Mutating an antibody Fv against ArsD

The target is the arsenical resistance operon trans-acting repressor ArsD, from Trichococcus.

Target sequence: MDIEYYVFDKTNAQSEKVEVAIEIMRSLSMYKDLFKDSNNYFLYSLKHSQKEFKENKDVWNLIETHGMDILPVVCIDKKIYKTKDVLSVEEMGALTNSAISYQIDDTSS

Starting Fv, numbered sequentially along each chain: VH: QVQLVQSGAEVKKPGASVKVSCKASGYTSIFIVDHWVRQAPGQGLEWMGYIFPTSGNTKYNEKFRGKATMTSDTSASTAYMELSSLRSDDTAVYYCARRNMLNGSMAYWGQGTTVTVSS VL: DIVMTQSPSTLSASVGDRVTITCKASQDVDEEVAWYQQKPGKAPKLLISDASKLESGVPSRFSGSGSGTEFTLTISSLQPDDFATYFCQQHEKFPFTFGQGTKLEIK

Predicted structure:
Amino acid sequence: MDIEYYVFDKTNAQSEKVEVAIEIMRSLSMYKDLFKDSNNYFLYSLKHSQKEFKENKDVWNLIETHGMDILPVVCIDKKIYKTKDVLSVEEMGALTNSAISYQIDDTSS
Amino acid sequence: QVQLVQSGAEVKKPGASVKVSCKASGYTSIFIVDHWVRQAPGQGLEWMGYIFPTSGNTKYNEKFRGKATMTSDTSASTAYMELSSLRSDDTAVYYCARRNMLNGSMAYWGQGTTVTVSS
Amino acid sequence: DIVMTQSPSTLSASVGDRVTITCKASQDVDEEVAWYQQKPGKAPKLLISDASKLESGVPSRFSGSGSGTEFTLTISSLQPDDFATYFCQQHEKFPFTFGQGTKLEIK
Repeated sequence: MDIEYYVFDKTNAQSEKVEVAIEIMRSLSMYKDLFKDSNNYFLYSLKHSQKEFKENKDVWNLIETHGMDILPVVCIDKKIYKTKDVLSVEEMGALTNSAISYQIDDTSS
Repeated sequence: QVQLVQSGAEVKKPGASVKVSCKASGYTSIFIVDHWVRQAPGQGLEWMGYIFPTSGNTKYNEKFRGKATMTSDTSASTAYMELSSLRSDDTAVYYCARRNMLNGSMAYWGQGTTVTVSS
Repeated sequence: DIVMTQSPSTLSASVGDRVTITCKASQDVDEEVAWYQQKPGKAPKLLISDASKLESGVPSRFSGSGSGTEFTLTISSLQPDDFATYFCQQHEKFPFTFGQGTKLEIK
């Protein structure tokens, strides 16, 4: 399954939770074969991935008609799955049939 | 708190091998990747590669491919790096570092292991 | 490989000074730059991640900025504990690469 995030910029996230979710996706796309699953993970930012944005006509049309506030956009197997949001941990697990999760280091000393 | 404790200093002759260990203690996450970094005497830092402990998947800086072999033992919370066919220019401090994938940076470092290769 | 070039190589300054260290990447690294402090005989210590994100427990006199190819580390009011060597590091592409270091010395 191809999971694609289209984002404006990781620093322009709606919340700290969304910012963390974007960074997890960057890590999954950077560390190839981190999990031995059949999924491919892609993170595209408008600043650095303009080609990929314009090549996805559905995403580009959403931006042209609704503006930048439509971001982030999630695509699953090249189809728009979610707008103005990212996948939750629960959604990611359910869609990928994997134990993909993150733990925030919660050890306050 | 996370701590990385490395094995002690080693003095080796050219042609020998050495295995450096890096034991982690404290809280553990599945989004942790163990990196190895070297620092030759009086010089800067060089990234050697990483190992993902849960799968054993590795990536090497091509400069160190064939020189370094990274492994892990998850039951012992220990990462290893073996250097083979040692030469005098392998003399350096070798660090393990643990990257927190949530912020993309190496926040936890071992104390370093000095490997000295001399005839 | 992405080359990270720091300037200056050595910086002499006094307690209370404002100092700036610059790091230039040979190609665009977005905001994927970290800054480390290293004292003699010690491991590097992470100060800044993602160009500007202050690591927990690091004094607020440290700040970072930049995007693309040019990055700065600033210490707003130098303290005695800040005399060390500083490294930038890009984490956009493998292999990760470090700047050559900037030694900050007492004047």

All structures and outcomes here come from computation, not from experiment.

VH Asn103Arg is predicted to weaken binding to the target. The asparagine, in CDR-H3, only grazes target Glu23. Arginine might seem a natural partner for that acid, but the mutant cannot be placed reliably on the target, perhaps because the longer side chain lacks room. The starting Fv remains the working design.

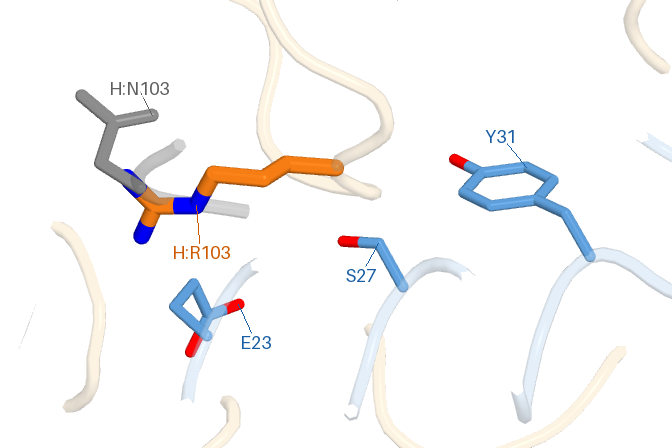
VH Asn103Arg laid onto the earlier pose, with the old side chain in gray, the new one in orange, and target Glu23, Ser27 and Tyr31 in blue. Only one of the repeated predictions is pictured each time, with dashes for its possible hydrogen bonds; some don't hold up in repeat predictions, and the text doesn't count them.

The VH Leu102Pro mutant, built from the working design, is the weaker predicted binder. This CDR-H3 leucine rests against target Ile24 and Ile104, and no dependable pose emerges with proline. Proline probably gives up hydrophobic contact while also constraining the loop, so leucine stays.

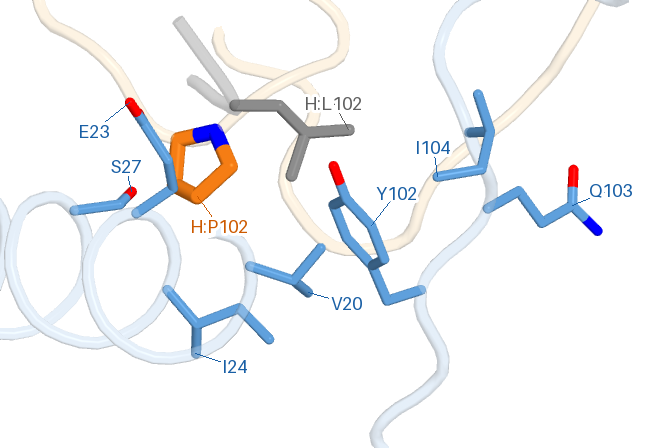
VH Leu102Pro near target Val20, Ile24, Tyr102 and Ile104.

In a word, the prediction for VH Asn57Gln is worse. The CDR-H2 asparagine hydrogen-bonds to the backbone of target Asp33. Glutamine carries the same amide one carbon farther out and may overshoot, though the mutant's structure is too uncertain to confirm this.

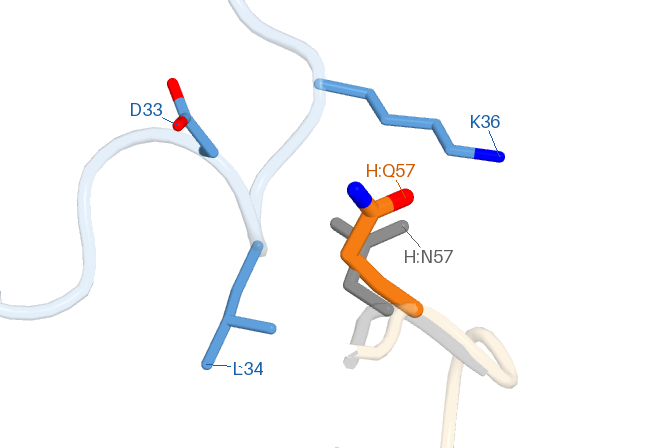
VH Asn57Gln beside target Asp33, Leu34 and Lys36.

VH Phe31Leu is expected to leave the Fv binding more tightly. In CDR-H1, phenylalanine lies against target Phe35, Ser101 and Tyr102. Leucine keeps both aromatic neighbors and trades Ser101 for Ile100, while VH His35 gains packing against target Tyr31. Leucine's shape may fit this hydrophobic patch better, and it joins the working design.

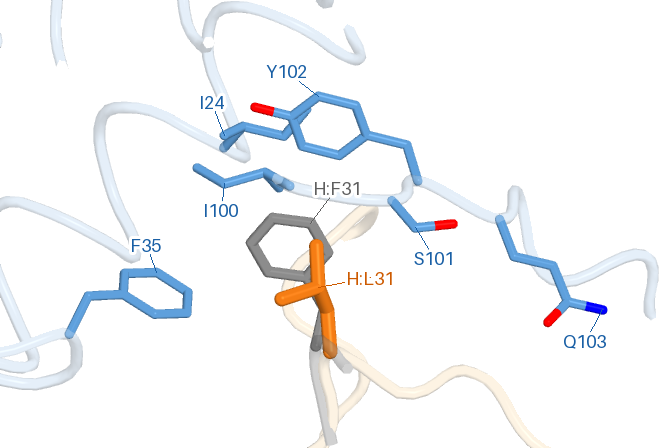
VH Phe31Leu among target Phe35, Ile100, Ser101 and Tyr102.

The Fv bearing VH Arg99Gln underperforms the working design in the prediction. Although close to the like charge of target Arg26, this CDR-H3 arginine forms a salt bridge with target Glu23 and both packs against and hydrogen-bonds to target Tyr31. The mutant has no trustworthy pose, plausibly because glutamine lacks the charge and reach for those jobs.

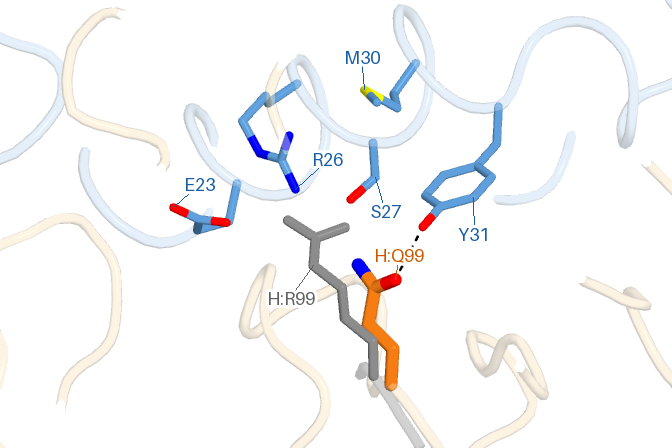
VH Arg99Gln with target Glu23, Arg26 and Tyr31.

If we introduce VH Gly104Val, we see looser predicted binding. The CDR-H3 glycine just brushes target Glu23, and the valine mutant's placement is unresolved. A glycine with so little contact can still matter, perhaps by leaving space or by allowing a backbone turn that other residues resist.

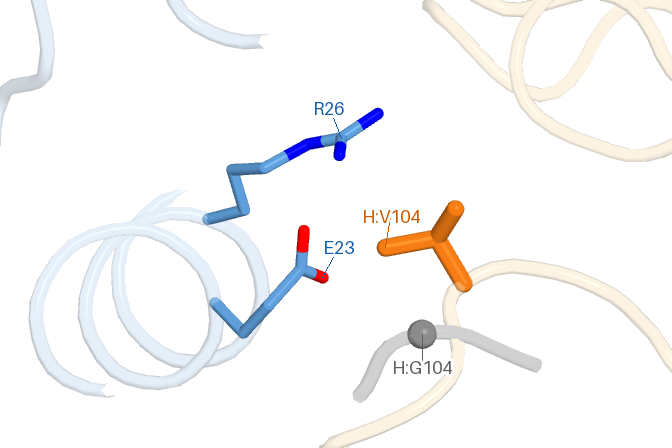
VH Gly104Val near target Glu23 and Arg26.

VH Leu31Ile weakens modelled binding. Leucine nestles against target Phe35, Ile100 and Tyr102, whereas isoleucine yields no convincing complex. The two are equal in size but branch at different carbons, which suggests that shape matters here as well as hydrophobicity. Leucine is kept.

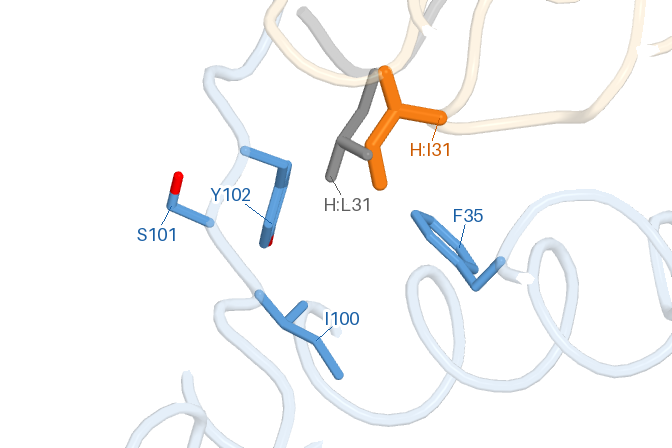
VH Leu31Ile with target Phe35, Ile100 and Tyr102.

Made from the working design, the VH Gly104Arg mutant is computed to be the weaker binder. Glycine's faint contact with target Glu23 gives way to an uncertain pose, with no salt bridge to rely on. Any attraction to the acid seems to be outweighed by the cost of fitting a side chain here.

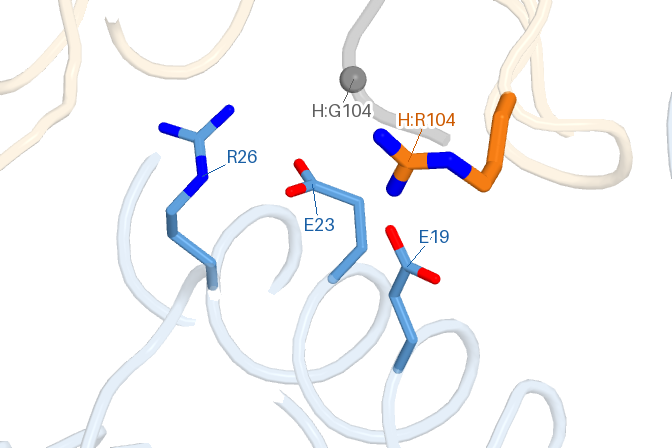
VH Gly104Arg laid onto the earlier pose, near target Glu19, Glu23 and Arg26.

In short, the prediction for VL Phe94Pro is far worse. This CDR-L3 phenylalanine presses against target Met30 and Tyr31, both good partners for an aromatic ring. The proline mutant finds no clear seat on the target, and losing that broad ring is a likely reason.

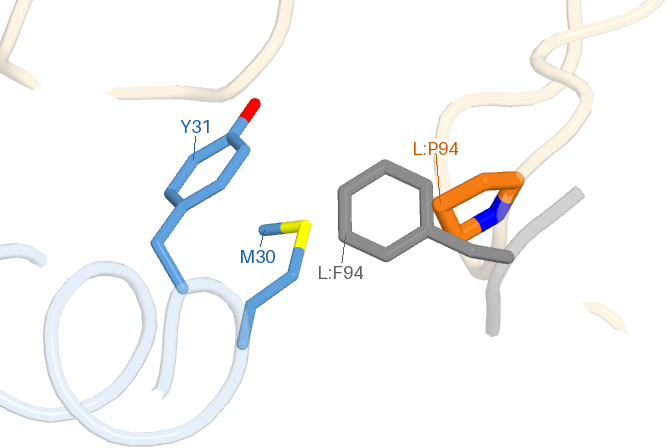
VL Phe94Pro beside target Met30 and Tyr31.

VL Glu31Trp is expected to leave the Fv binding less tightly. The CDR-L1 glutamate sits near the like charge of target Asp9 but forms a salt bridge with target Lys47. Tryptophan removes the charge, adds bulk and leaves the pose in doubt, so the bridge may be worth more than the repulsion costs.

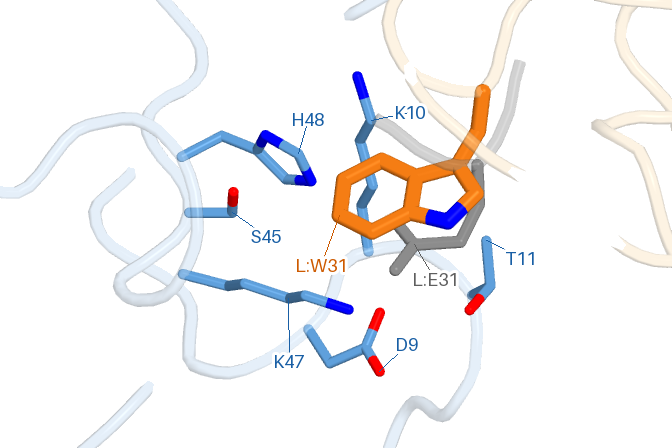
VL Glu31Trp near target Asp9, Lys47 and His48.

The Fv carrying VH Phe52Tyr is predicted to outperform the working design. In CDR-H2, either ring lies against target Leu34 and Phe35. Elsewhere, VH Asn57 loses a hydrogen bond to the backbone of target Leu34, and VL Lys53 loses a salt bridge with target Glu19. The contacts do not explain the gain, but tyrosine is carried forward alongside VH Leu31.

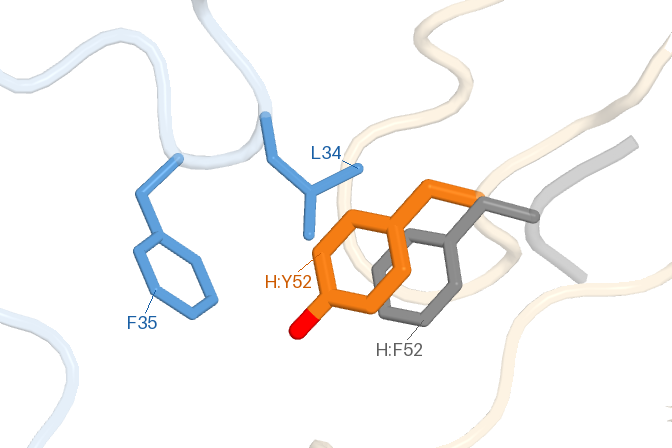
VH Phe52Tyr with target Leu34 and Phe35.

With VH Gly104Asn, we see much looser predicted binding. Glycine now lightly touches target Glu23 and Arg26, and the asparagine mutant cannot be positioned with confidence. Branched, charged and small polar replacements have all lost ground, which points to a need for glycine's size or flexibility.

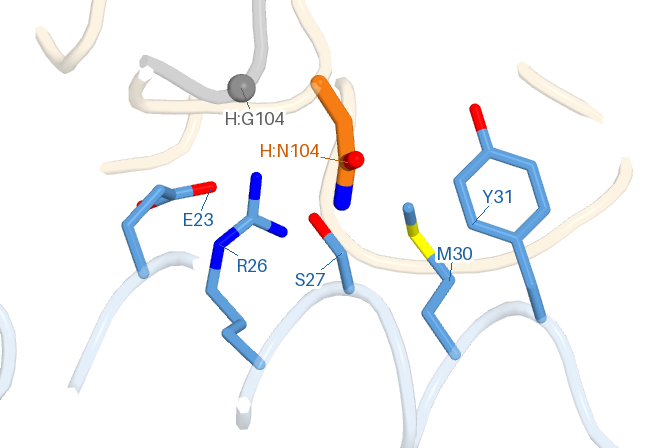
VH Gly104Asn laid onto the earlier pose, near target Glu23, Arg26 and Ser27.

VL Phe94Leu sharply weakens computed binding. The ring's packing against target Met30 and Tyr31 gives way to an ill-defined complex. Leucine is hydrophobic and has none of proline's backbone restrictions, so the aromatic ring itself appears to be what counts.

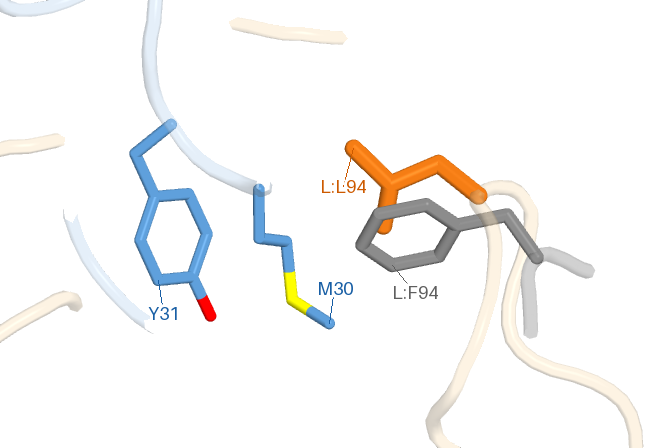
VL Phe94Leu beside target Met30 and Tyr31.

The VH Tyr50Trp mutant of the working design is by far the weaker predicted binder. The CDR-H2 tyrosine leans on target Tyr31, while tryptophan gives no reliable arrangement. Its larger ring may crowd a target residue that is already surrounded by binder side chains.

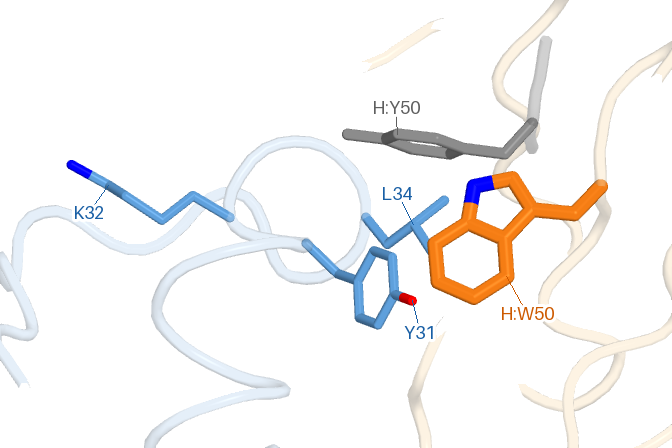
VH Tyr50Trp near target Tyr31, Lys32 and Leu34.

Summed up in a word, the predicted effect of VH Asn57Thr is neutral. Threonine keeps the hydrogen bond to the backbone of target Asp33 and packs against target Leu34 instead of Lys36. VH Ser29 and Ile30 pick up target Gln103, and VH Tyr50 gains a hydrogen bond to the backbone of target Tyr31. However, VH Leu31 loses target Tyr102, and VH Arg99 loses its salt bridge with target Glu23. The changes seem to cancel, and asparagine stays.

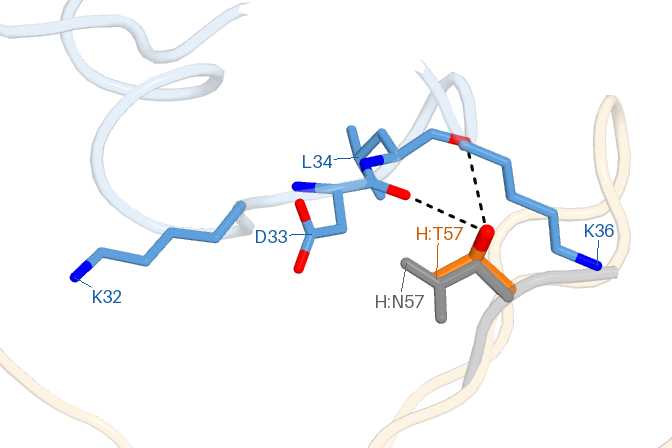
VH Asn57Thr with target Asp33, Leu34 and Lys36.

VL Glu32Tyr is expected to leave the Fv binding much more tightly. The CDR-L1 glutamate packs against target Arg26 and forms a salt bridge with it, but also sits near the negative charge of target Glu23. Tyrosine gives up the bridge, keeps the packing and reaches target Lys10 and Thr11. VL Glu31 now touches Thr11 too, VL Lys53 hydrogen-bonds to that threonine's backbone, and VH Tyr50 bonds to the backbone of target Tyr31. Less repulsion and broader contact probably outweigh the lost bridge, and the mutation enters the working design.

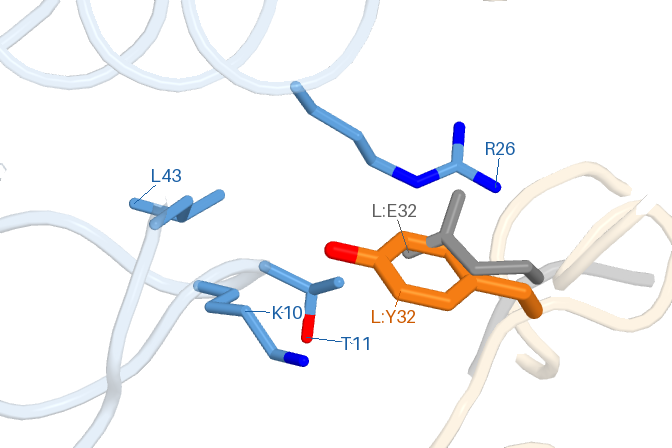
VL Glu32Tyr among target Lys10, Thr11, Arg26 and Leu43.

The Fv bearing VL His91Arg falls far short of the working design in the prediction. The CDR-L3 histidine hydrogen-bonds to target Arg26 through both side chain and backbone. Arginine keeps the backbone bond and forms a salt bridge with target Glu23, but puts a positive charge beside Arg26. The pose shifts: VL Glu92 pairs with target Arg26 and VH Arg99 moves clear of it, yet VH His35 and Tyr50 lose their hydrogen bonds to target Tyr31. The new salt bridges apparently cannot pay for that disruption, so histidine stays.

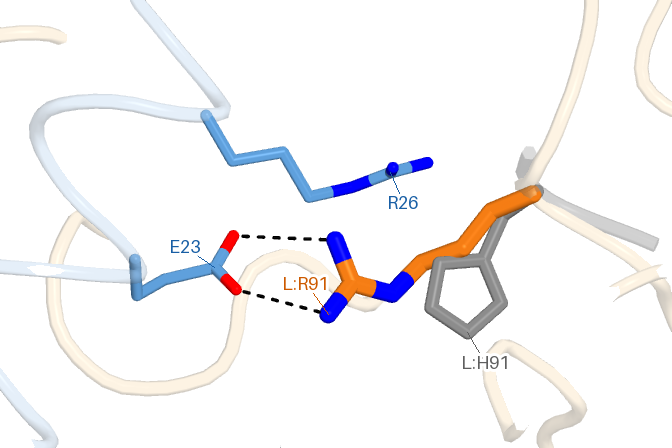
VL His91Arg with target Glu23 and Arg26.

The best design combines VH Phe31Leu, VH Phe52Tyr and VL Glu32Tyr. It is predicted to be far better than the starting Fv, with moderate confidence in the modelled interface.

Final sequence: VH: QVQLVQSGAEVKKPGASVKVSCKASGYTSILIVDHWVRQAPGQGLEWMGYIYPTSGNTKYNEKFRGKATMTSDTSASTAYMELSSLRSDDTAVYYCARRNMLNGSMAYWGQGTTVTVSS VL: DIVMTQSPSTLSASVGDRVTITCKASQDVDEYVAWYQQKPGKAPKLLISDASKLESGVPSRFSGSGSGTEFTLTISSLQPDDFATYFCQQHEKFPFTFGQGTKLEIK

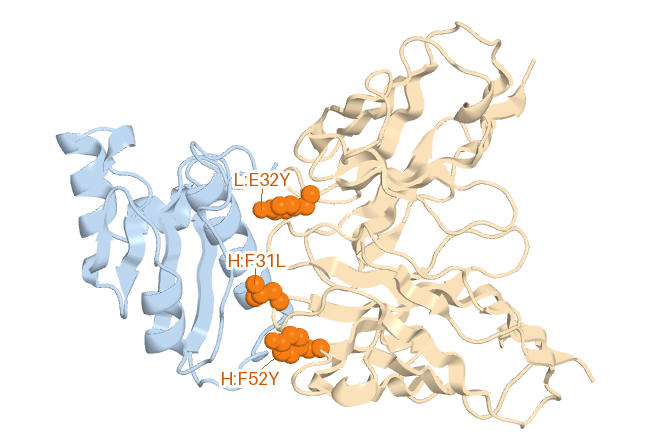
The final complex, with the target in pale blue, the Fv in pale orange and the mutated side chains as orange spheres.

The predictions favor a binder that surrounds target Tyr31 with VH Val33, His35, Tyr50 and Arg99 and the aromatic ring of VL Phe94. For the target's neighboring hydrophobic surface, they favor leucine at VH 31 against Ile100 and Tyr102, tyrosine at VH 52 against Leu34, and leucine at VH 102 against Ile24. A short polar residue at VH 57, asparagine or threonine, suits the backbone of target Asp33. On the target's charged side, the preferences are glutamate at VL 31 for Lys47, histidine at VL 91 for Arg26, and tyrosine at VL 32 to span Lys10, Thr11 and Arg26.

The predictions disfavor replacing VH Gly104, enlarging VH Tyr50 or Asn57, removing the ring at VL 94, and placing isoleucine at VH 31 or proline at VH 102. They also disfavor adding arginine near target Glu23, whether at VH 103, VH 104 or VL 91. With target Arg26 right beside that acid, a new charge risks repelling one while attracting the other, and a neutral side chain that packs well appears to be the better choice where there is room.